The starting design is a 69-residue minibinder that lays a strand and a helix against a UDP-glycosyltransferase from Pentapetalae, possibly just one domain of the enzyme.

Target sequence: MAQNNDSKLHVAMFPWFVFGHLTPYLHLSNELALRGHKISFLLPKKVQIQWEPTNLHPDLITFYPLTVPHVEGLPLGAETASEIPILLTTHLGTAMDLTRDQVETLLRKVKPNFVLFDTAHWIPQLASKIGFMKIVL

Starting design: MDLEKYKKLIRQAIDLLLSLDLPEGFRLNIIARDKETGAIVYLHVHKKGNKIKVKIIADGIIIPIVLEQ

Modelled complex:
Amino acid sequence: MAQNNDSKLHVAMFPWFVFGHLTPYLHLSNELALRGHKISFLLPKKVQIQWEPTNLHPDLITFYPLTVPHVEGLPLGAETASEIPILLTTHLGTAMDLTRDQVETLLRKVKPNFVLFDTAHWIPQLASKIGFMKIVL
Amino acid sequence: MDLEKYKKLIRQAIDLLLSLDLPEGFRLNIIARDKETGAIVYLHVHKKGNKIKVKIIADGIIIPIVLEQ
Repeated sequence: MAQNNDSKLHVAMFPWFVFGHLTPYLHLSNELALRGHKISFLLPKKVQIQWEPTNLHPDLITFYPLTVPHVEGLPLGAETASEIPILLTTHLGTAMDLTRDQVETLLRKVKPNFVLFDTAHWIPQLASKIGFMKIVL
Repeated sequence: MDLEKYKKLIRQAIDLLLSLDLPEGFRLNIIARDKETGAIVYLHVHKKGNKIKVKIIADGIIIPIVLEQ
């Protein structure tokens, strides 16, 4: 009688748009999926297209593409730091911050228990906002 | 504040961290939410050597801990 507790988690991943950050988060996602956890991985559309065919756990890991908006100072269509000179990283940070509304929409839809992130300073405020709106008395 | 709701959530986050093989030098933030109680916990995580340094923020209180692997 193996009592499986309610420890199954739904984890959203929102790493910085650099493969040095994206790839480790994918590895963590695969580790969590092996343990039965559900992953909603938020990432630039170009990366989603690249990674989708090799998804090791398609029943547990869902990639949610973000439309990375154009920001003055970035090459047209740039979505990751590998596509830009290092001096333009601040502009990519601005473009990432501009995905906030898309991220809010996705987090409200998928309703994760945990959000793992690194550089997006606005994630705590967003998670708190979503939680308050979900409490209906 | 209700310490019991924060303890459960913190334990879930710590268990999750201990289940992971974090790369050396890895930094990540975790925000965890208990949908039933509305409790929210923030963790700032830094992997260094055989240690995982964690700063836990719950209800405005900062709790630093060190996990060893």

Every structure and outcome here comes from computation, not from an assay.

The binder's first strand pairs with a target strand, with Asn29, Ile31 and Arg33 making backbone hydrogen bonds to target Phe117, Val115 and Asn113, respectively. Its first helix and the following loop cover target Phe114, Leu28, Leu32 and Arg35. Each candidate makes its swaps in the template, meaning the best binder so far.

## Candidate 1: L28M

Binder Leu28, in the first strand, only grazes target Tyr25, Leu28, Leu116 and Phe117. With L28M, predicted binding moves upward. Met28 settles against target Leu116, probably because an unbranched chain reaches it more easily. The swap joins the template.

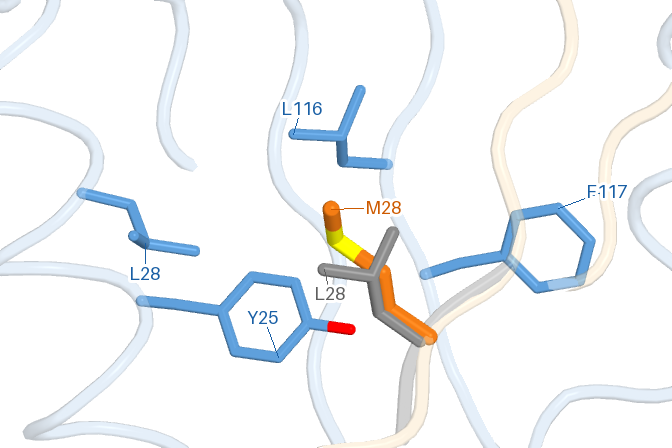
L28M, with the old side chain in gray, the new one in orange, and target Tyr25, Leu28, Leu116 and Phe117 in blue. Each close-up shows one of several predicted models, with close polar atoms joined by dashes; the text counts only contacts that most of the models share.

## Candidate 2: I40A

Binder Ile40, in the second strand, brushes target Ala127 and Ser128. Under I40A, the interaction is predicted to be favoured. Binder Ala40 and Ile31 both now meet target Met133, and binder Arg33 reaches target Phe132. Removing bulk seems to let the surfaces close together, and the swap is kept.

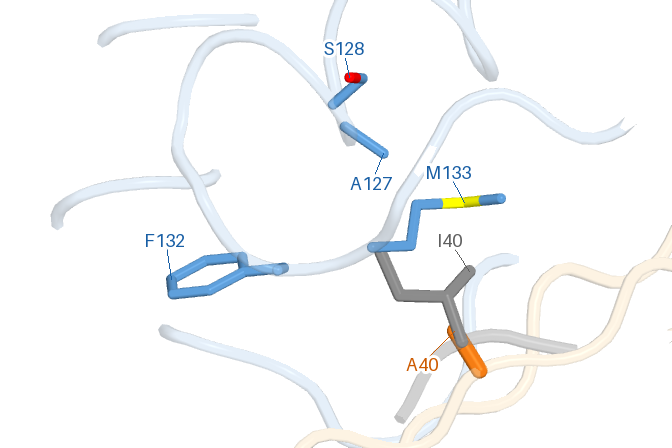
I40A with target Ala127, Ser128, Phe132 and Met133.

## Candidate 3: L16I

Binder Leu16, in the first helix, rests on target Leu32 and Phe114. For L16I, modelled binding deteriorates. The pose shifts: Ile16 meets target Leu28, Glu31, Leu32 and Arg35 but leaves Phe114, and binder Ala40 loses target Met133. Branching next to the backbone may fit this helical site poorly. Leu16 stays.

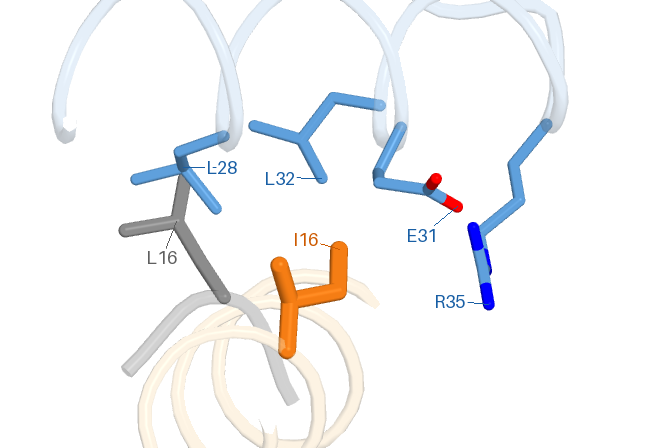
L16I, with the old binder laid onto the new pose, beside target Leu28, Glu31, Leu32 and Arg35.

## Candidate 4: I31Q and R33I

In the first strand, binder Ile31 contacts target Phe117, Ile123, Pro124, Ala127 and Met133, while binder Arg33 leans on target Phe132. The pair is predicted to be affinity-reducing and is dropped. The backbone bonds survive, but Gln31 keeps only Pro124 and Ala127 from that target patch, Ile33 trades target Phe132 for Ala127, and binder Ala40 loses target Met133. A polar amide in a greasy patch is a plausible cost, though this pair alone cannot assign blame.

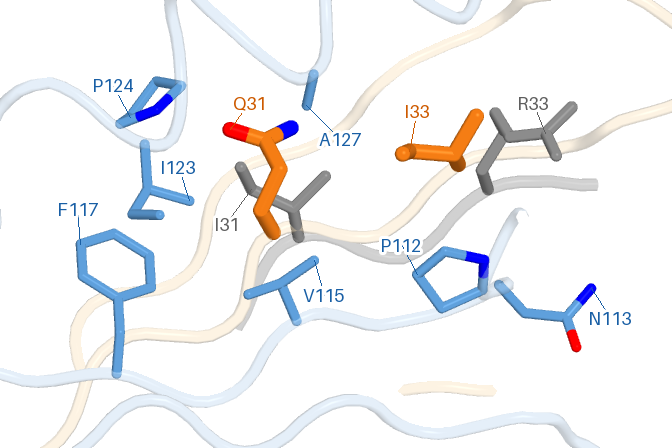
I31Q and R33I with target Pro112, Asn113, Val115, Phe117, Ile123, Pro124 and Ala127.

## Candidate 5: I62T

Binder Ile62, in the fourth strand, has no lasting target contact. For I62T, predicted affinity holds steady. Thr62 makes none either, which likely explains the indifference. The template is unchanged.

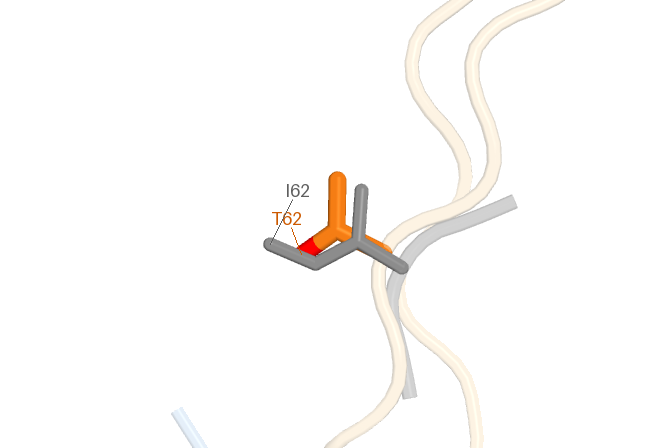
I62T, with no target residue close enough to draw.

## Candidate 6: N29D

Binder Asn29 pairs with and lies against target Phe117, and also hydrogen-bonds to the backbone of target Asp118. With N29D, predicted binding shows no real movement. Asp29 loses only that last bond, which therefore looks dispensable. Asn29 stays.

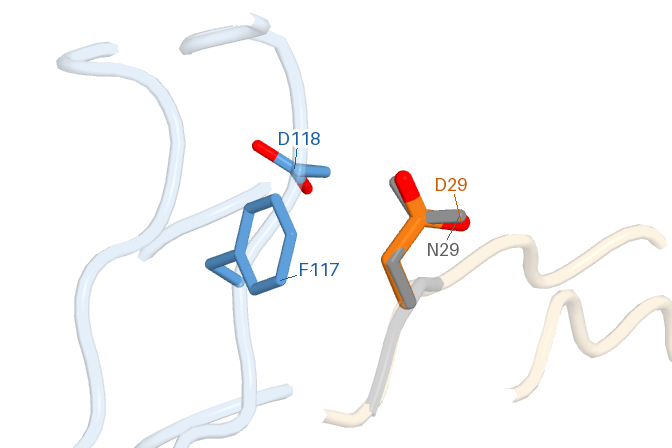
N29D with target Phe117 and Asp118.

## Candidate 7: L9K

Binder Leu9, in the first helix, skims target Phe114. Under L9K, the interaction is predicted to be disfavoured, so the swap is discarded. Lys9 skims the same residue, and the contacts don't explain the loss. A charge here might disturb the binder's own packing.

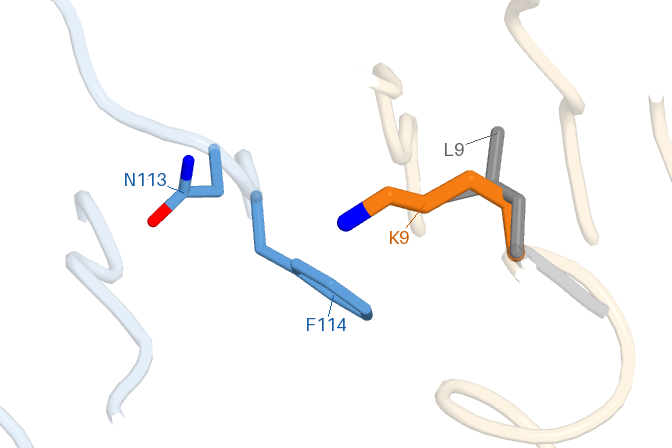
L9K with target Asn113 and Phe114.

## Candidate 8: L20V

Binder Leu20, in the loop after the first helix, sits against target Leu28, Glu31 and Leu32. For L20V, modelled binding persists about unchanged. Val20 keeps all three contacts. Binder Leu22 and Phe26 lose target Leu28, but binder Met28 picks it up and binder Pro23 gains target Pro24, so the changes may cancel. Leu20 remains.

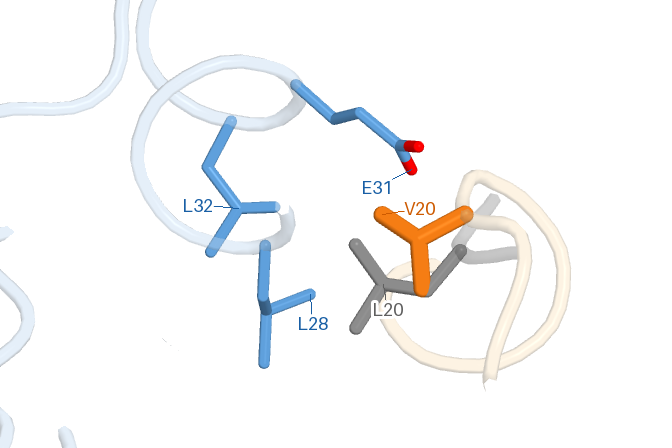
L20V with target Leu28, Glu31 and Leu32.

## Candidate 9: N29Y and A32T

Binder Asn29 engages target Phe117 and Asp118, and binder Ala32, further along the strand, sits on target Phe114. The pair is predicted to be strongly affinity-reducing and is dropped. Tyr29 stays paired but replaces its hydrogen bond to target Asp118 with packing. Thr32 keeps target Phe114 and adds a bond to the backbone of target Asn113. These contacts don't explain so large a loss, although crowding at either site is possible.

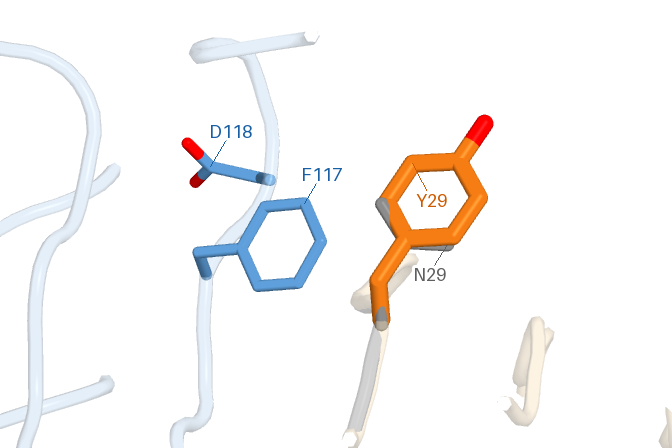
N29Y with target Phe117 and Asp118.

## Candidate 10: R27K

Binder Arg27, in the first strand, has only glancing contact with target Tyr25 and Asp118. For R27K, computed affinity holds level. Lys27 preserves both the charge and those light contacts, so it is probably equivalent. The template keeps arginine.

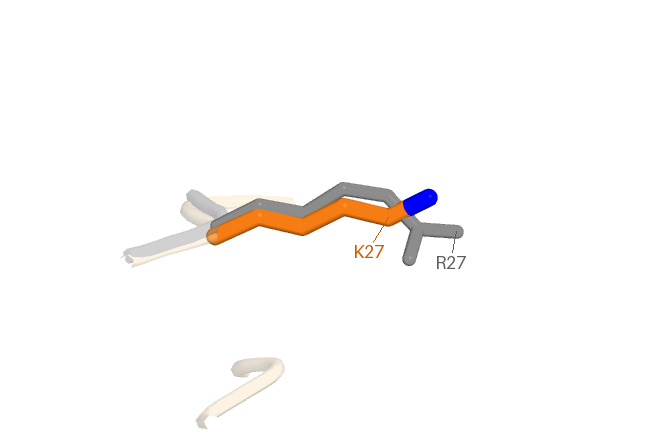
R27K, with no target residue near enough to show.

## Candidate 11: I57V

Binder Ile57, in the third strand, touches target Val136. With I57V, predicted binding goes neither up nor down appreciably. Val57 loses that contact, and binder Tyr42 loses target Phe117, suggesting that neither contact is essential. Ile57 stays.

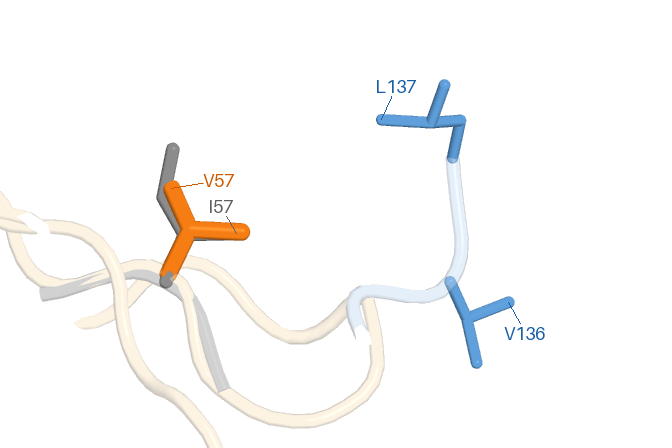
I57V with target Val136 and Leu137.

## Candidate 12: K35P

Binder Lys35, in a loop, lies against target Lys111 and hydrogen-bonds to its backbone. Under K35P, the interaction is predicted to be essentially unaffected. Pro35 just brushes target Asn113, while binder Ile57 gains target Leu137. The lost bond may be worth little at this edge of the interface. The swap is not adopted.

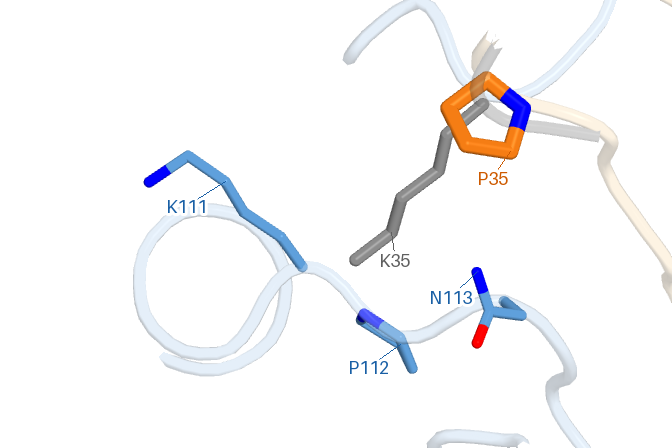
K35P with target Lys111, Pro112 and Asn113.

## Candidate 13: N29F

Binder Asn29 faces target Phe117 and bonds to the Asp118 backbone. For N29F, expected binding stays much the same. Phe29 remains paired and rests on both residues without the Asp118 bond, while binder Ile31 loses target Pro124. A ring apparently fits, which casts suspicion on A32T in candidate 9, though tyrosine's hydroxyl could also matter. Asn29 is retained.

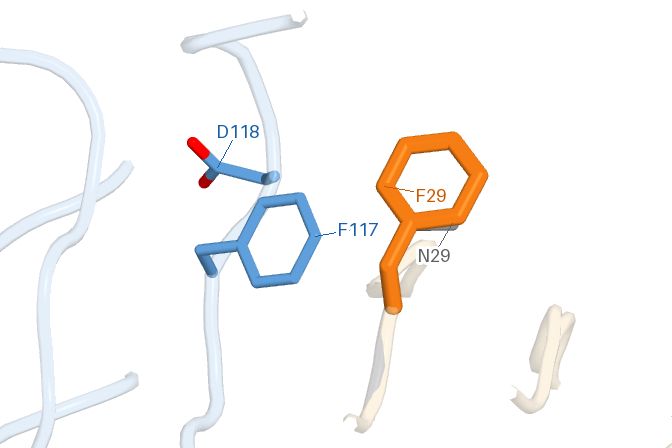
N29F with target Phe117 and Asp118.

## Candidate 14: L9E and A32M

Binder Leu9 grazes target Phe114, and binder Ala32 sits directly on it. The prediction classes this pair as strongly affinity-reducing, and it is discarded. Glu9 makes no stable contact. Met32 touches target Phe114 and Met133, but binder Ile31 and Ala40 lose Met133, and Ile31 also loses target Ile123. The longer chain may wedge the surfaces apart, the new charge may unsettle the helix, or both.

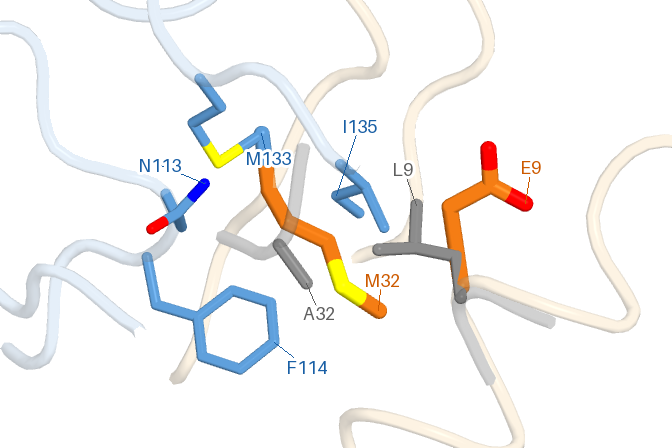
A32M and L9E with target Asn113, Phe114, Met133 and Ile135.

## Candidate 15: D2S

Binder Asp2, near the amino terminus, has no persistent target contact. For D2S, predicted affinity holds steady. Ser2 is equally uninvolved, presumably because it lies outside the interface. The template stands.

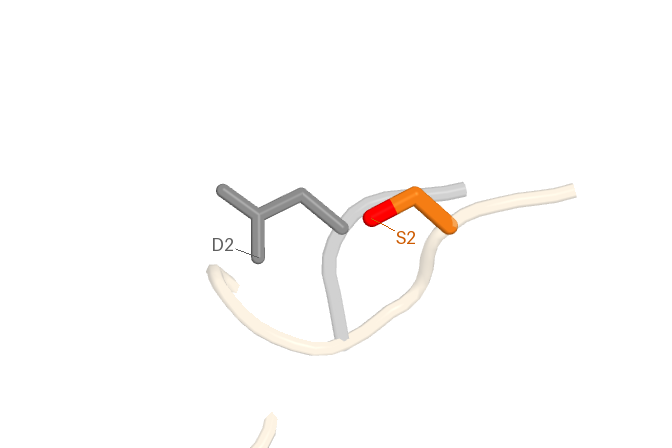
D2S, with no target residue within drawing range.

## Candidate 16: R33I

Binder Arg33 pairs with target Asn113 and leans on target Phe132. With R33I alone, predicted binding is about flat. Ile33 keeps the backbone bond and lies against both residues. Binder Lys35 gains target Pro112 and Asn113, and binder Met28 gains target Tyr25. This tolerance points to I31Q as the likely cost in candidate 4. Arg33 stays.

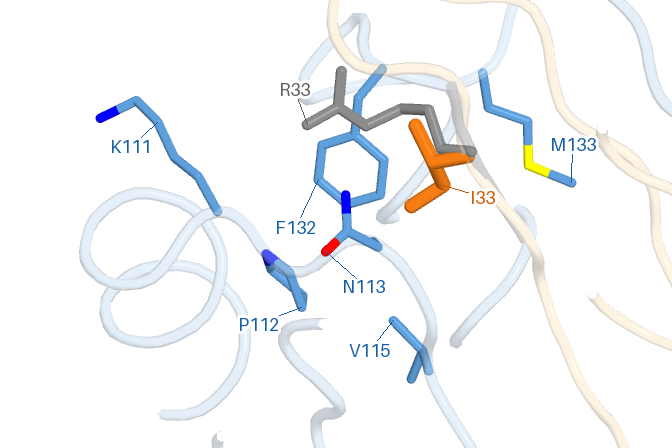
R33I with target Lys111, Pro112, Asn113, Val115, Phe132 and Met133.

## Candidate 17: Q12N

In the template, Gln12 of the first helix lightly touches target Leu9 and Phe114. Under Q12N, the modelled interaction is disfavoured. Asn12, one methylene shorter, holds neither contact, so reach may matter even for such a light touch. Gln12 is retained.

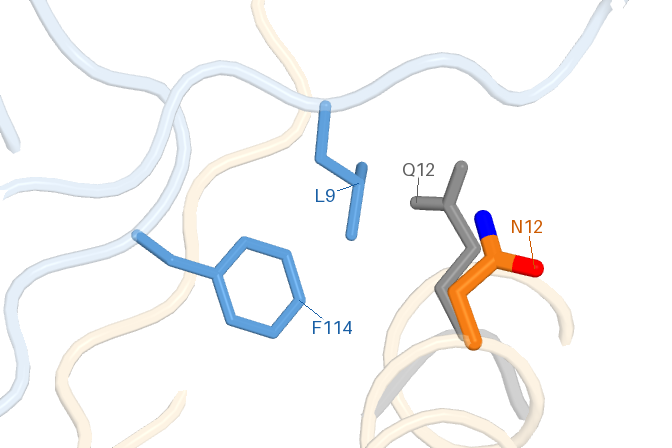
Q12N with target Leu9 and Phe114.

## Candidate 18: L9F and Y42V

Binder Leu9 skims target Phe114, while binder Tyr42, in the second strand, covers target Phe117 and Pro124. For this pair, predicted binding deteriorates sharply. Neither new residue keeps a steady target contact, though binder Arg33 gains target Met133. Losing the tyrosine's cover could be costly, as could fitting a ring at position 9, and the two cannot be separated. Both swaps are dropped.

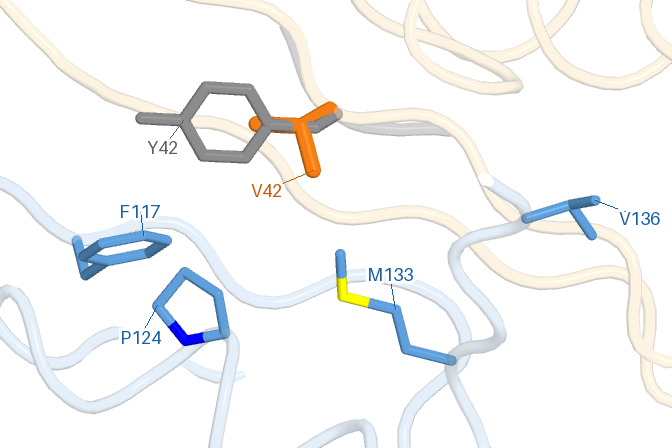
Y42V with target Phe117, Pro124, Met133 and Val136.

## Candidate 19: L16M and F26M

Binder Leu16 rests on target Leu32 and Phe114, and binder Phe26, in the first strand, on target Pro24, Tyr25 and Leu28. The pair is predicted to be affinity-enhancing and joins the template. Met16 keeps its contacts and adds target Leu9 and Leu116. Met26 gives up only target Pro24, and binder Met28 gains target Tyr25. Flexible chains may fill this hydrophobic surface better, but neither swap can be credited alone.

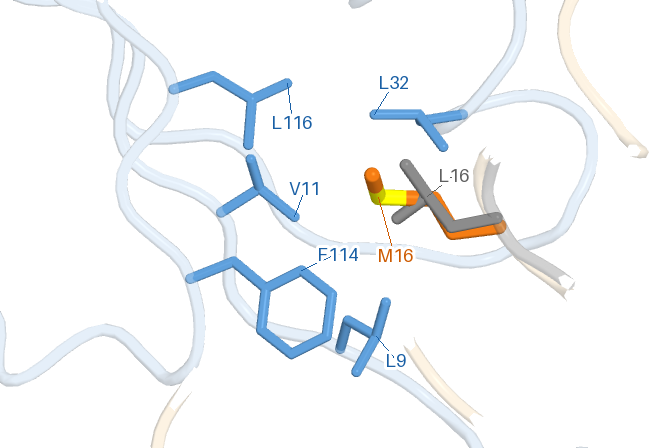
L16M with target Leu9, Val11, Leu32, Phe114 and Leu116.

## What the target wants

The best design is candidate 19, carrying L16M, F26M, L28M and I40A. It is predicted to bind far better than the start, with a confidently modelled interface.

Final design: MDLEKYKKLIRQAIDMLLSLDLPEGMRMNIIARDKETGAAVYLHVHKKGNKIKVKIIADGIIIPIVLEQ

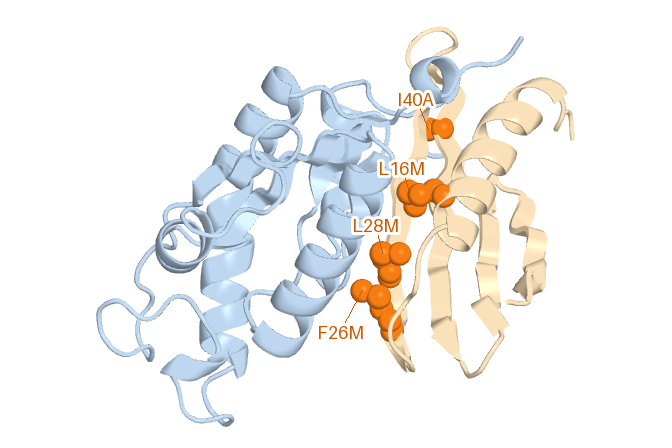
The final complex, with the target in pale blue, the binder in pale orange and side chains that differ from the start as orange spheres.

The predictions favour a binder strand paired through positions 29, 31 and 33, with hydrophobic packing on both sides. On one side, that means unbranched, flexible methionines at binder positions 16, 26 and 28, covering target Tyr25, Leu28, Leu32, Phe114 and Leu116. On the other, it means a hydrophobic Ile31, a small Ala40 beside target Met133, and probably an aromatic Tyr42. Binder positions 29 and 33 tolerate quite different side chains with the pairing intact, and the swaps tried at 2, 20, 27, 35, 57 and 62 make little difference.

The predictions argue against isoleucine at binder position 16, lysine at 9 and shortening Gln12. With less certainty, since the evidence comes from paired swaps, they also favour keeping position 31 nonpolar and position 32 as small as alanine where it meets target Phe114.